# Designing an antibody against a Mycolicibacterium DUF732 domain-containing protein

Target sequence: MAALLVGAGGVVAAAPANAGKDDDEFIELLDIEGVPYANETEVIRAGKQYCLDRSRPNANMGQVNNDVMTKMEWSISELQDFARSAMRTLC

Starting antibody Fv, with heavy (H:) and light (L:) chains each numbered sequentially: VH: EVKLVESGGGLVKPGGSLKLSCAASGFSVDEYYMSWVRQTADKRLEWVASINASGRTSYSGSVKGRFTISRDIARNILYLQMSSLRSEDTAMYYCARLDLDIKGLDYWGQGTLVTVSA VL: DVVVTQTPLSLPVSLGDQASISCRSSQSLRRSKRKTHLEWYLQKPGQSPKLLIYKVSNRFSGVPDRFSGSGSGTDFTLKISRVEAEDLGVYYCFQVHNGIFTFGGGTKLEIK

Here is the predicted structure of the unmutated complex.
Amino acid sequence: MAALLVGAGGVVAAAPANAGKDDDEFIELLDIEGVPYANETEVIRAGKQYCLDRSRPNANMGQVNNDVMTKMEWSISELQDFARSAMRTLC
Amino acid sequence: EVKLVESGGGLVKPGGSLKLSCAASGFSVDEYYMSWVRQTADKRLEWVASINASGRTSYSGSVKGRFTISRDIARNILYLQMSSLRSEDTAMYYCARLDLDIKGLDYWGQGTLVTVSA
Amino acid sequence: DVVVTQTPLSLPVSLGDQASISCRSSQSLRRSKRKTHLEWYLQKPGQSPKLLIYKVSNRFSGVPDRFSGSGSGTDFTLKISRVEAEDLGVYYCFQVHNGIFTFGGGTKLEIK
């Protein structure tokens, strides 16, 4: 393996071949559901973080949900649509 | 089998009101994103309103403030309450289901005709 | 709002011809430049519209392989490689952006 490459001198994170596709599908669902977001990078990051937080053995989903709603300035129904969209695509 | 049957169309004068129904079978209306789409005599299709699984609604600018989409989950019926009707609201009104996995309006009813005429 | 322009408005053909229908979406001044979800629908005479192509190029169940969709950015095309009588009707492109659903003006595929 030509590491490369090296070039940048950083760790090459092996992203799955479908990482960008899952992100695209997530955004498409948010657009269909009408979930507001300031920019795609931010909301994709929030979706991935939601999946990680949800998967922890002792997850406090009340706290996770409240943190997302506060950060993104969403209603509970907007959060529900966001979470469902993440579950269908990123999680 | 998925089926959508619209009803409640008819002739109404400008400024009047009408309530459309869409009886759904083969799925639950609260499991899918549901929409009303209308077709005018020139065959143009125009999205009217939607309600998603969480119950959040959205409206086209041409009908916002005049139309209300709603549902009766127990009876599995989607509704469109139309008020302050105008001649440009004359159309065949379809109810349609959006499948979020394929992201398409995969089932449409046969439509119900609304005519707004003095 | 996003505007979707469909050309041609009428497409007379002979059976067996190739047909090509174009759909162009305006660039939205919305916060995102992401490729929008684009579909094609066919409405045969006397029927309600039926989904034909979803996500730009995927044929819906039961749609013959003579139908193909392509495109990216703001320009999209539906092609029919060999038109049959059952293909006649009005074709619509469709997109959703920011919760707003927009149909093209329609293209009537009809016999010369």

All structures and binding effects here are model predictions, and experiments might show something different.

## The heavy- and light-chain loops

What happens with Y to I at position H:33, R to F at position H:56 and N to T at position L:98? The modelled interface deteriorates sharply against the parent, the best design so far. In the parent, H:Y33 rests on target I32 and hydrogen-bonds to its backbone. H:R56 forms salt bridges with E78 and D81 (unprefixed residues are the target's), while L:N98 only grazes D31. Phenylalanine cannot make those salt bridges, but the candidate cannot be placed reliably, so the cause is uncertain.

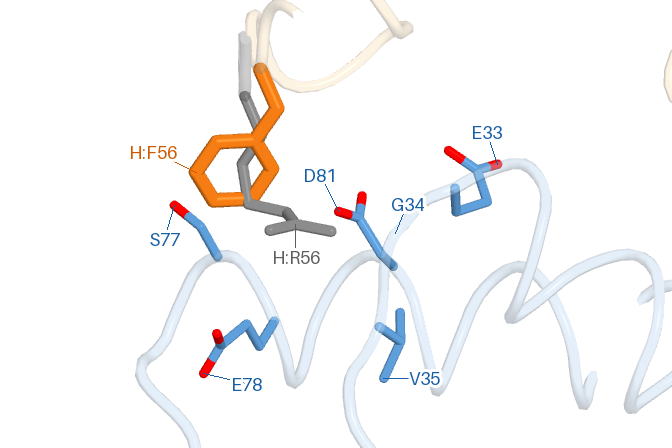
R to F at position H:56 near target E33, G34, S77, E78 and D81, with the old side chain gray, the new one orange and the target blue. Only one of the repeated predictions is pictured each time, with dashes for its possible hydrogen bonds; a bond that most other predictions lack is treated as absent in the text.

How do L to I at position H:100 and K to R at position L:55 fare? They are expected to reduce affinity. H:I100 keeps leucine's contact with L29 and adds I32 and R88, but L:R55 gives up lysine's salt bridge with E25 and only brushes E28. The lost charge pair may outweigh the added packing, though neither edit is tested alone.

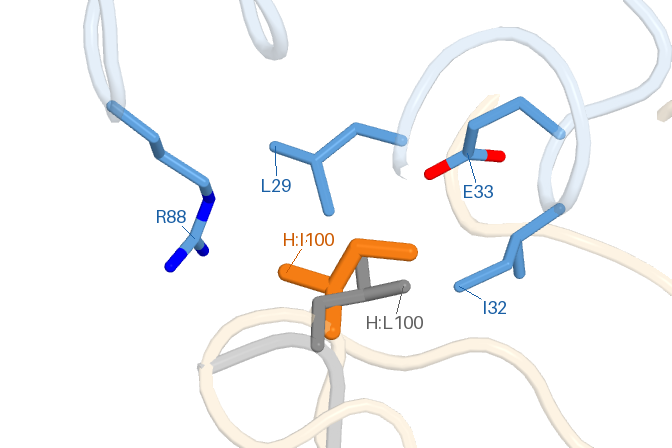
L to I at position H:100, with target L29, I32, E33 and R88.

What about R to G at position L:31 with R to Y at position L:34? The pair is predicted to be neutral. L:31 loses only a faint contact with A38. L:Y34 lies against K21, whereas the arginine packed on I27 and paired with D24 and E40. L:R30 now reaches E40, which may compensate. The parent stays.

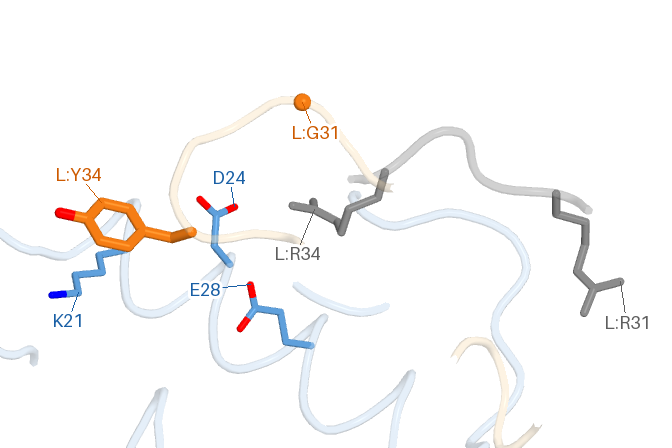
R to Y at position L:34 and R to G at position L:31, with the old binder laid onto the new pose and target K21, D24 and E28.

What does Y to D at position H:33 do? The modelled interaction is about as strong as before. Aspartate gives up tyrosine's contacts with I32 and sits near the like-charged E33, and H:R56 loses its salt bridge with E78. New salt bridges from L:R30 to D31 and E40 may offset this. The edit is not kept.

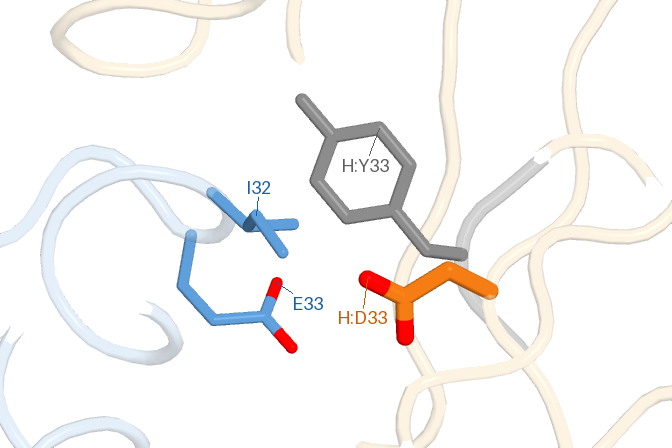
Y to D at position H:33, beside target I32 and E33.

## CDR-H3 and its neighbours

What follows from L to E at position H:100 and D to Y at position H:101? The modelled interaction gets weaker. The edits remove a leucine that packs on L29 and an aspartate that pairs with R88. Either loss could matter, but the new binding geometry is too uncertain to interpret.

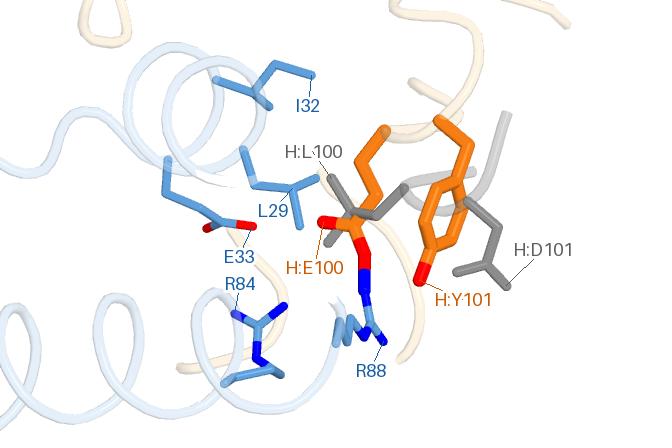
L to E at position H:100 and D to Y at position H:101, with target L29, I32, E33, R84 and R88.

And D to Y at position H:101 with V to D at position L:96? This combination is predicted to be strongly deleterious. The aspartate facing R88 is again gone, and a charge replaces the valine that packed on I32. Burying a carboxylate against a hydrophobic side chain is usually costly, although no dependable pose is available to confirm that here.

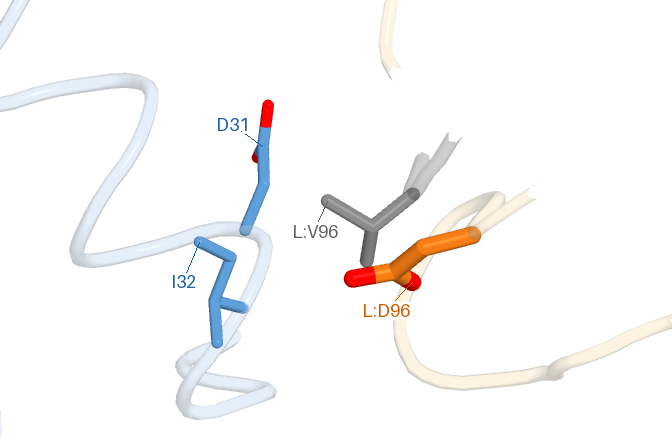
V to D at position L:96, near target D31 and I32.

How does the design respond to R to K at position H:56 and K to R at position H:103? The modelled interface improves, and this candidate becomes the parent. H:K56 keeps the bonds to D81 and the E33 backbone but lets go of G34, S77 and E78. H:R103 forms a salt bridge with E28, where lysine only packed, and still touches I32. Elsewhere, H:A53 and H:S54 gain packing while H:Y33 and H:L98 leave I32. The new salt bridge is a plausible contributor, but the edits cannot be separated.

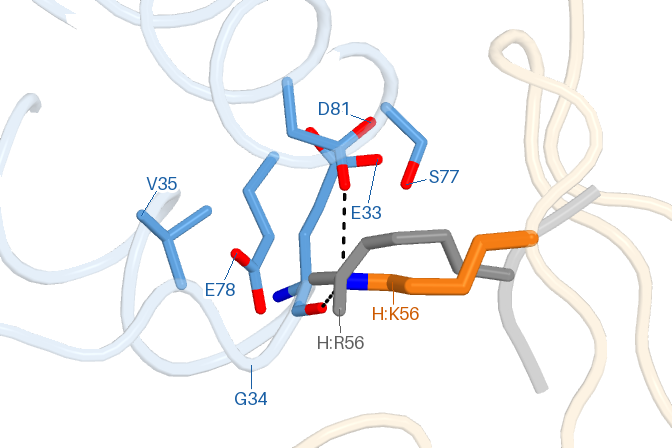
R to K at position H:56, with target E33, G34, S77, E78 and D81.

What comes of G to A at position L:99? It is expected to enhance affinity and is carried forward. Both residues make the same backbone hydrogen bond with I32, so the contacts do not explain the gain. Alanine restricts the backbone more than glycine and may steady CDR-L3.

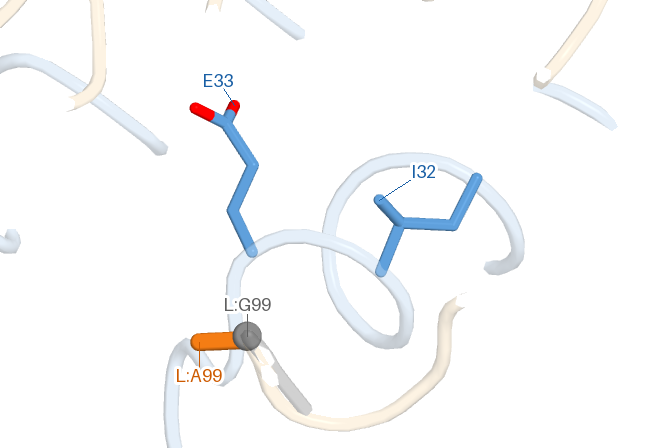
G to A at position L:99, next to target I32 and E33.

What is the effect of R to H at position L:31? Predicted affinity is essentially unchanged, and the parent stays. The arginine lay against Y37, while histidine finds no lasting partner. As with the earlier glycine, this suggests that the position contributes little.

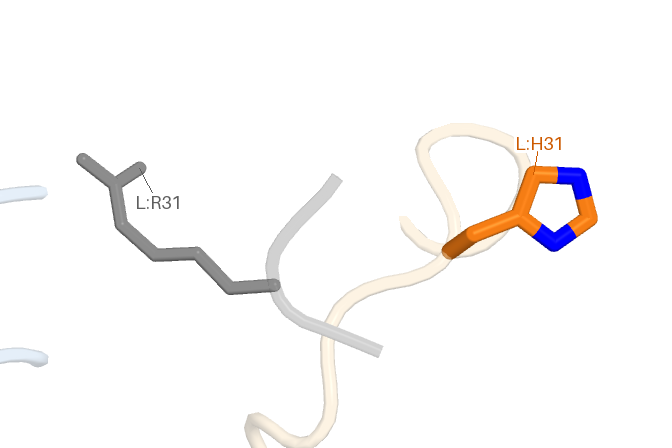
R to H at position L:31, with the old binder laid onto the new pose and no target residue close enough to draw.

## The surface around target I32 and E33

How do A to T at position H:53 and L to Y at position H:100 turn out? The modelled interaction gets much weaker. H:T53 hydrogen-bonds to R84, where alanine packed. H:Y100 keeps leucine's packing on E33, hydrogen-bonds to it and also touches L29 and R88. Meanwhile, the hydrogen bonds from H:S54 to R84 and from L:H37 to E28 disappear. The larger side chains may disturb their surroundings, so new contacts alone are a poor guide.

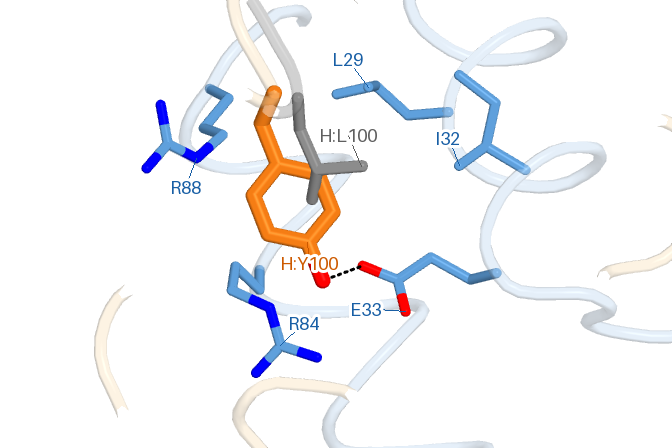
L to Y at position H:100, among target L29, I32, E33, R84 and R88.

What happens with K to R at position H:56, L to F at position H:98 and H to S at position L:37? Together they are predicted to be beneficial, and all pass to the new parent. H:R56 keeps the bonds to D81 and E33 while regaining S77, E78 and the G34 backbone. H:F98 reaches I32, which leucine no longer touched consistently. L:S37 loses histidine's hydrogen bond to E28. Fuller packing from the larger heavy-chain residues may explain the result, though no edit can take the credit alone.

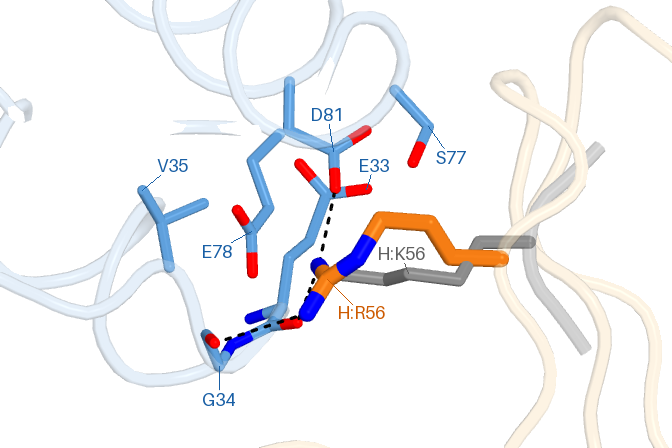
K to R at position H:56, with target E33, G34, S77, E78 and D81.

What about Y to D at position H:33, this time with S to H at position H:58? The modelled interaction gets stronger, and both edits are kept. Tyrosine packed on E33, whereas aspartate sits near that like charge but now forms a salt bridge with R84. H:H58 hydrogen-bonds to the E33 backbone, where serine had no stable contact. The aspartate alone was predicted to be neutral in the starting design, so the gain may come from the histidine, the changed surroundings or both.

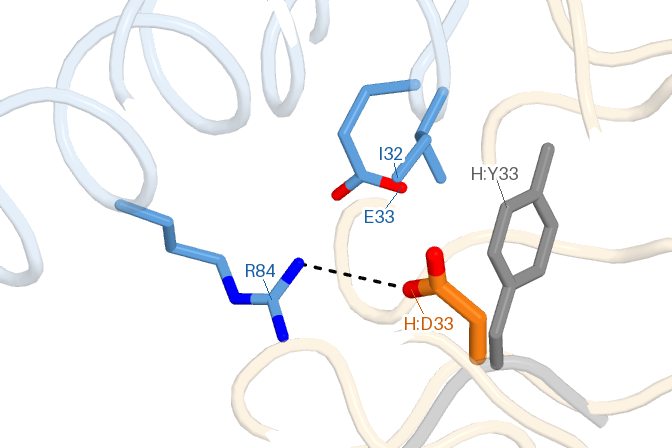
Y to D at position H:33, with target I32, E33 and R84.

## The target surface from S77 to R88

How does S to E at position H:54 fare? It is expected to reduce affinity greatly. Serine packed on S77 and hydrogen-bonded to D81. Glutamate gains a salt bridge with R84 but lies against Q80 and the acidic D81, while H:N52 and H:A53 lose their packing. The longer side chain probably disrupts the close fit of CDR-H2.

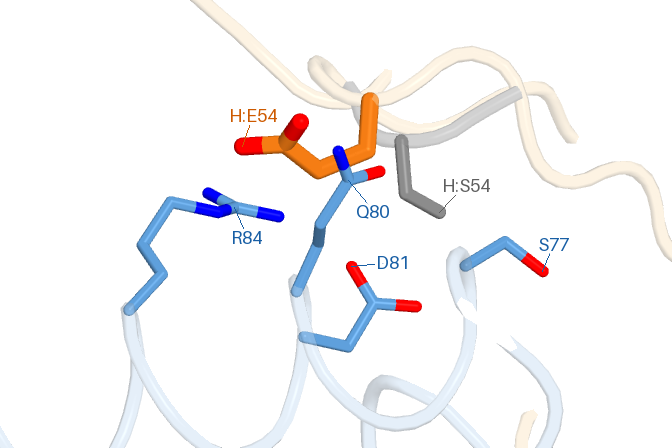
S to E at position H:54, with target S77, Q80, D81 and R84.

And S to Q at position H:54 with R to K at position L:34? The modelled interface deteriorates markedly. H:Q54 loses serine's contacts and only skims Q80, D81 and R84, and its neighbours lose the same packing as before. L:K34 loses arginine's hold on D24, I27 and E40. Glutamine is uncharged, which points to length as a shared problem at H:54, although the light-chain edit may also contribute.

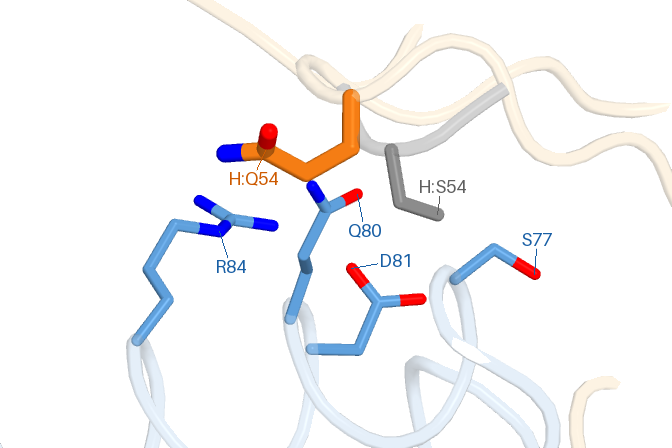
S to Q at position H:54, facing target S77, Q80, D81 and R84.

What does L to D at position H:100 do? It is predicted to be highly deleterious. Leucine packed on L29, E33 and R88. Aspartate still touches L29 and forms a salt bridge with R88, but it brings negative charge close to E33, and H:R103 loses its salt bridge with E25. Repulsion and the cost of shedding water probably outweigh the new pairing.

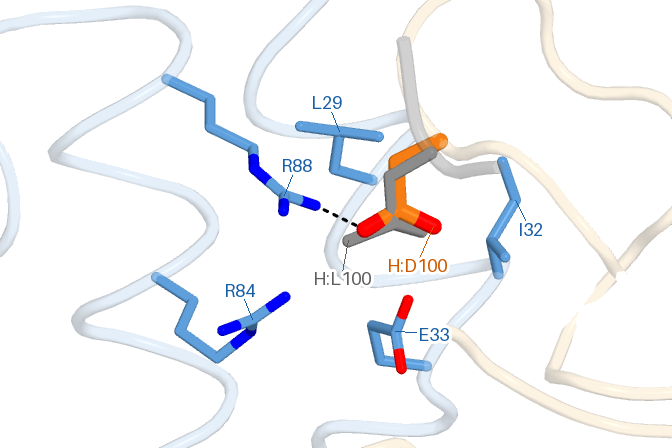
L to D at position H:100, with target L29, I32, E33, R84 and R88.

What follows from D to Q at position H:101? The modelled interaction gets weaker. Glutamine still lies against R88 but cannot form aspartate's salt bridge, and L:R31 also loses its packing on Y37. Together with the candidates carrying tyrosine here, this suggests that the negative charge matters.

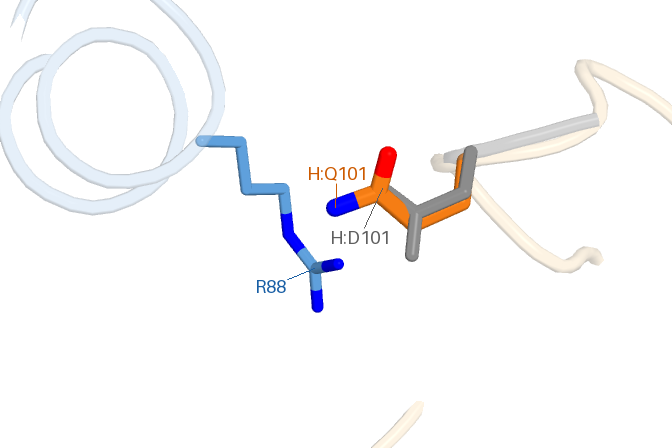
D to Q at position H:101, beside target R88.

How do D to L at position H:33 and R to S at position H:56 turn out? They are expected to reduce affinity. H:L33 gives up the salt bridge with R84 and hardly reaches I32. H:S56 hydrogen-bonds to D81 but loses arginine's salt bridge, packing and backbone bonds. H:H58 also lets go of E33. Losing charge pairs at both positions is a likely explanation.

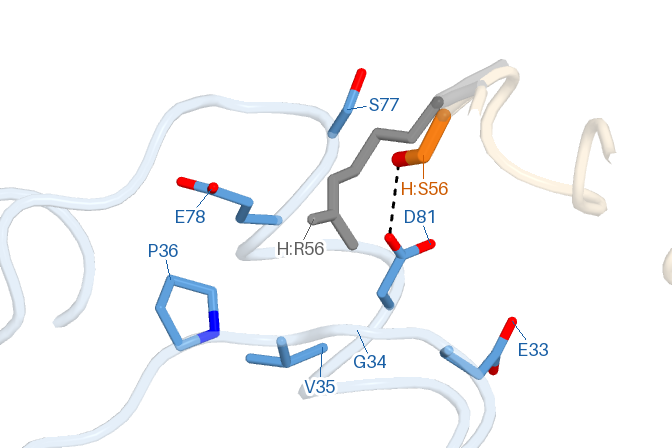
R to S at position H:56, with target E33, G34, S77, E78 and D81.

## The complete interface

The best design is the candidate that introduced H:D33 and H:H58 together. It also carries H:F98, H:R103, L:S37 and L:A99, with H:56 back at its original arginine. Its modelled interface is far better than that of the start, and the pose is predicted with confidence.

Final sequence: VH: EVKLVESGGGLVKPGGSLKLSCAASGFSVDEYDMSWVRQTADKRLEWVASINASGRTHYSGSVKGRFTISRDIARNILYLQMSSLRSEDTAMYYCARFDLDIRGLDYWGQGTLVTVSA VL: DVVVTQTPLSLPVSLGDQASISCRSSQSLRRSKRKTSLEWYLQKPGQSPKLLIYKVSNRFSGVPDRFSGSGSGTDFTLKISRVEAEDLGVYYCFQVHNAIFTFGGGTKLEIK

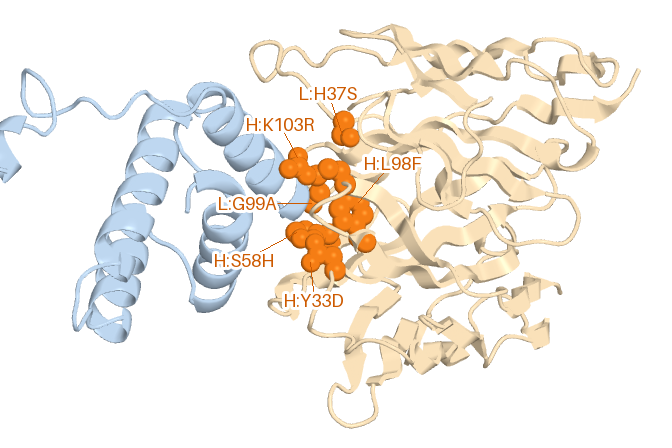
The final complex, with the target pale blue, the binder pale orange and the side chains that differ from the start as orange spheres.

## What this target wants from a binder

The predictions favor hydrophobic cover for target L29 and I32, supplied by leucine at H:100, phenylalanine at H:98 and valine at L:96. Around it they favor matched charges: arginine at H:103 for E25 and E28, arginine at H:56 for D81, and aspartate at H:101 for R88. Lysine can also pair with D81, though it reaches less of the surface. Aspartate at H:33 pairs with R84 in the design that also has histidine at H:58.

They also favor a compact CDR-H2, with H:N52, H:A53 and H:S54 close to S77, D81 and R84, and alanine over glycine at L:99. L:R34 pairs with D24 and E40, but its importance is less certain, and L:31 appears tolerant.

The predictions argue against long side chains at H:54, acidic residues at H:100 and removing the charge at H:101. On evidence from combined edits only, they also disfavor an acid at L:96, tyrosine at H:100 and an uncharged residue at H:56. A new salt bridge is not enough if it disturbs the fit around it.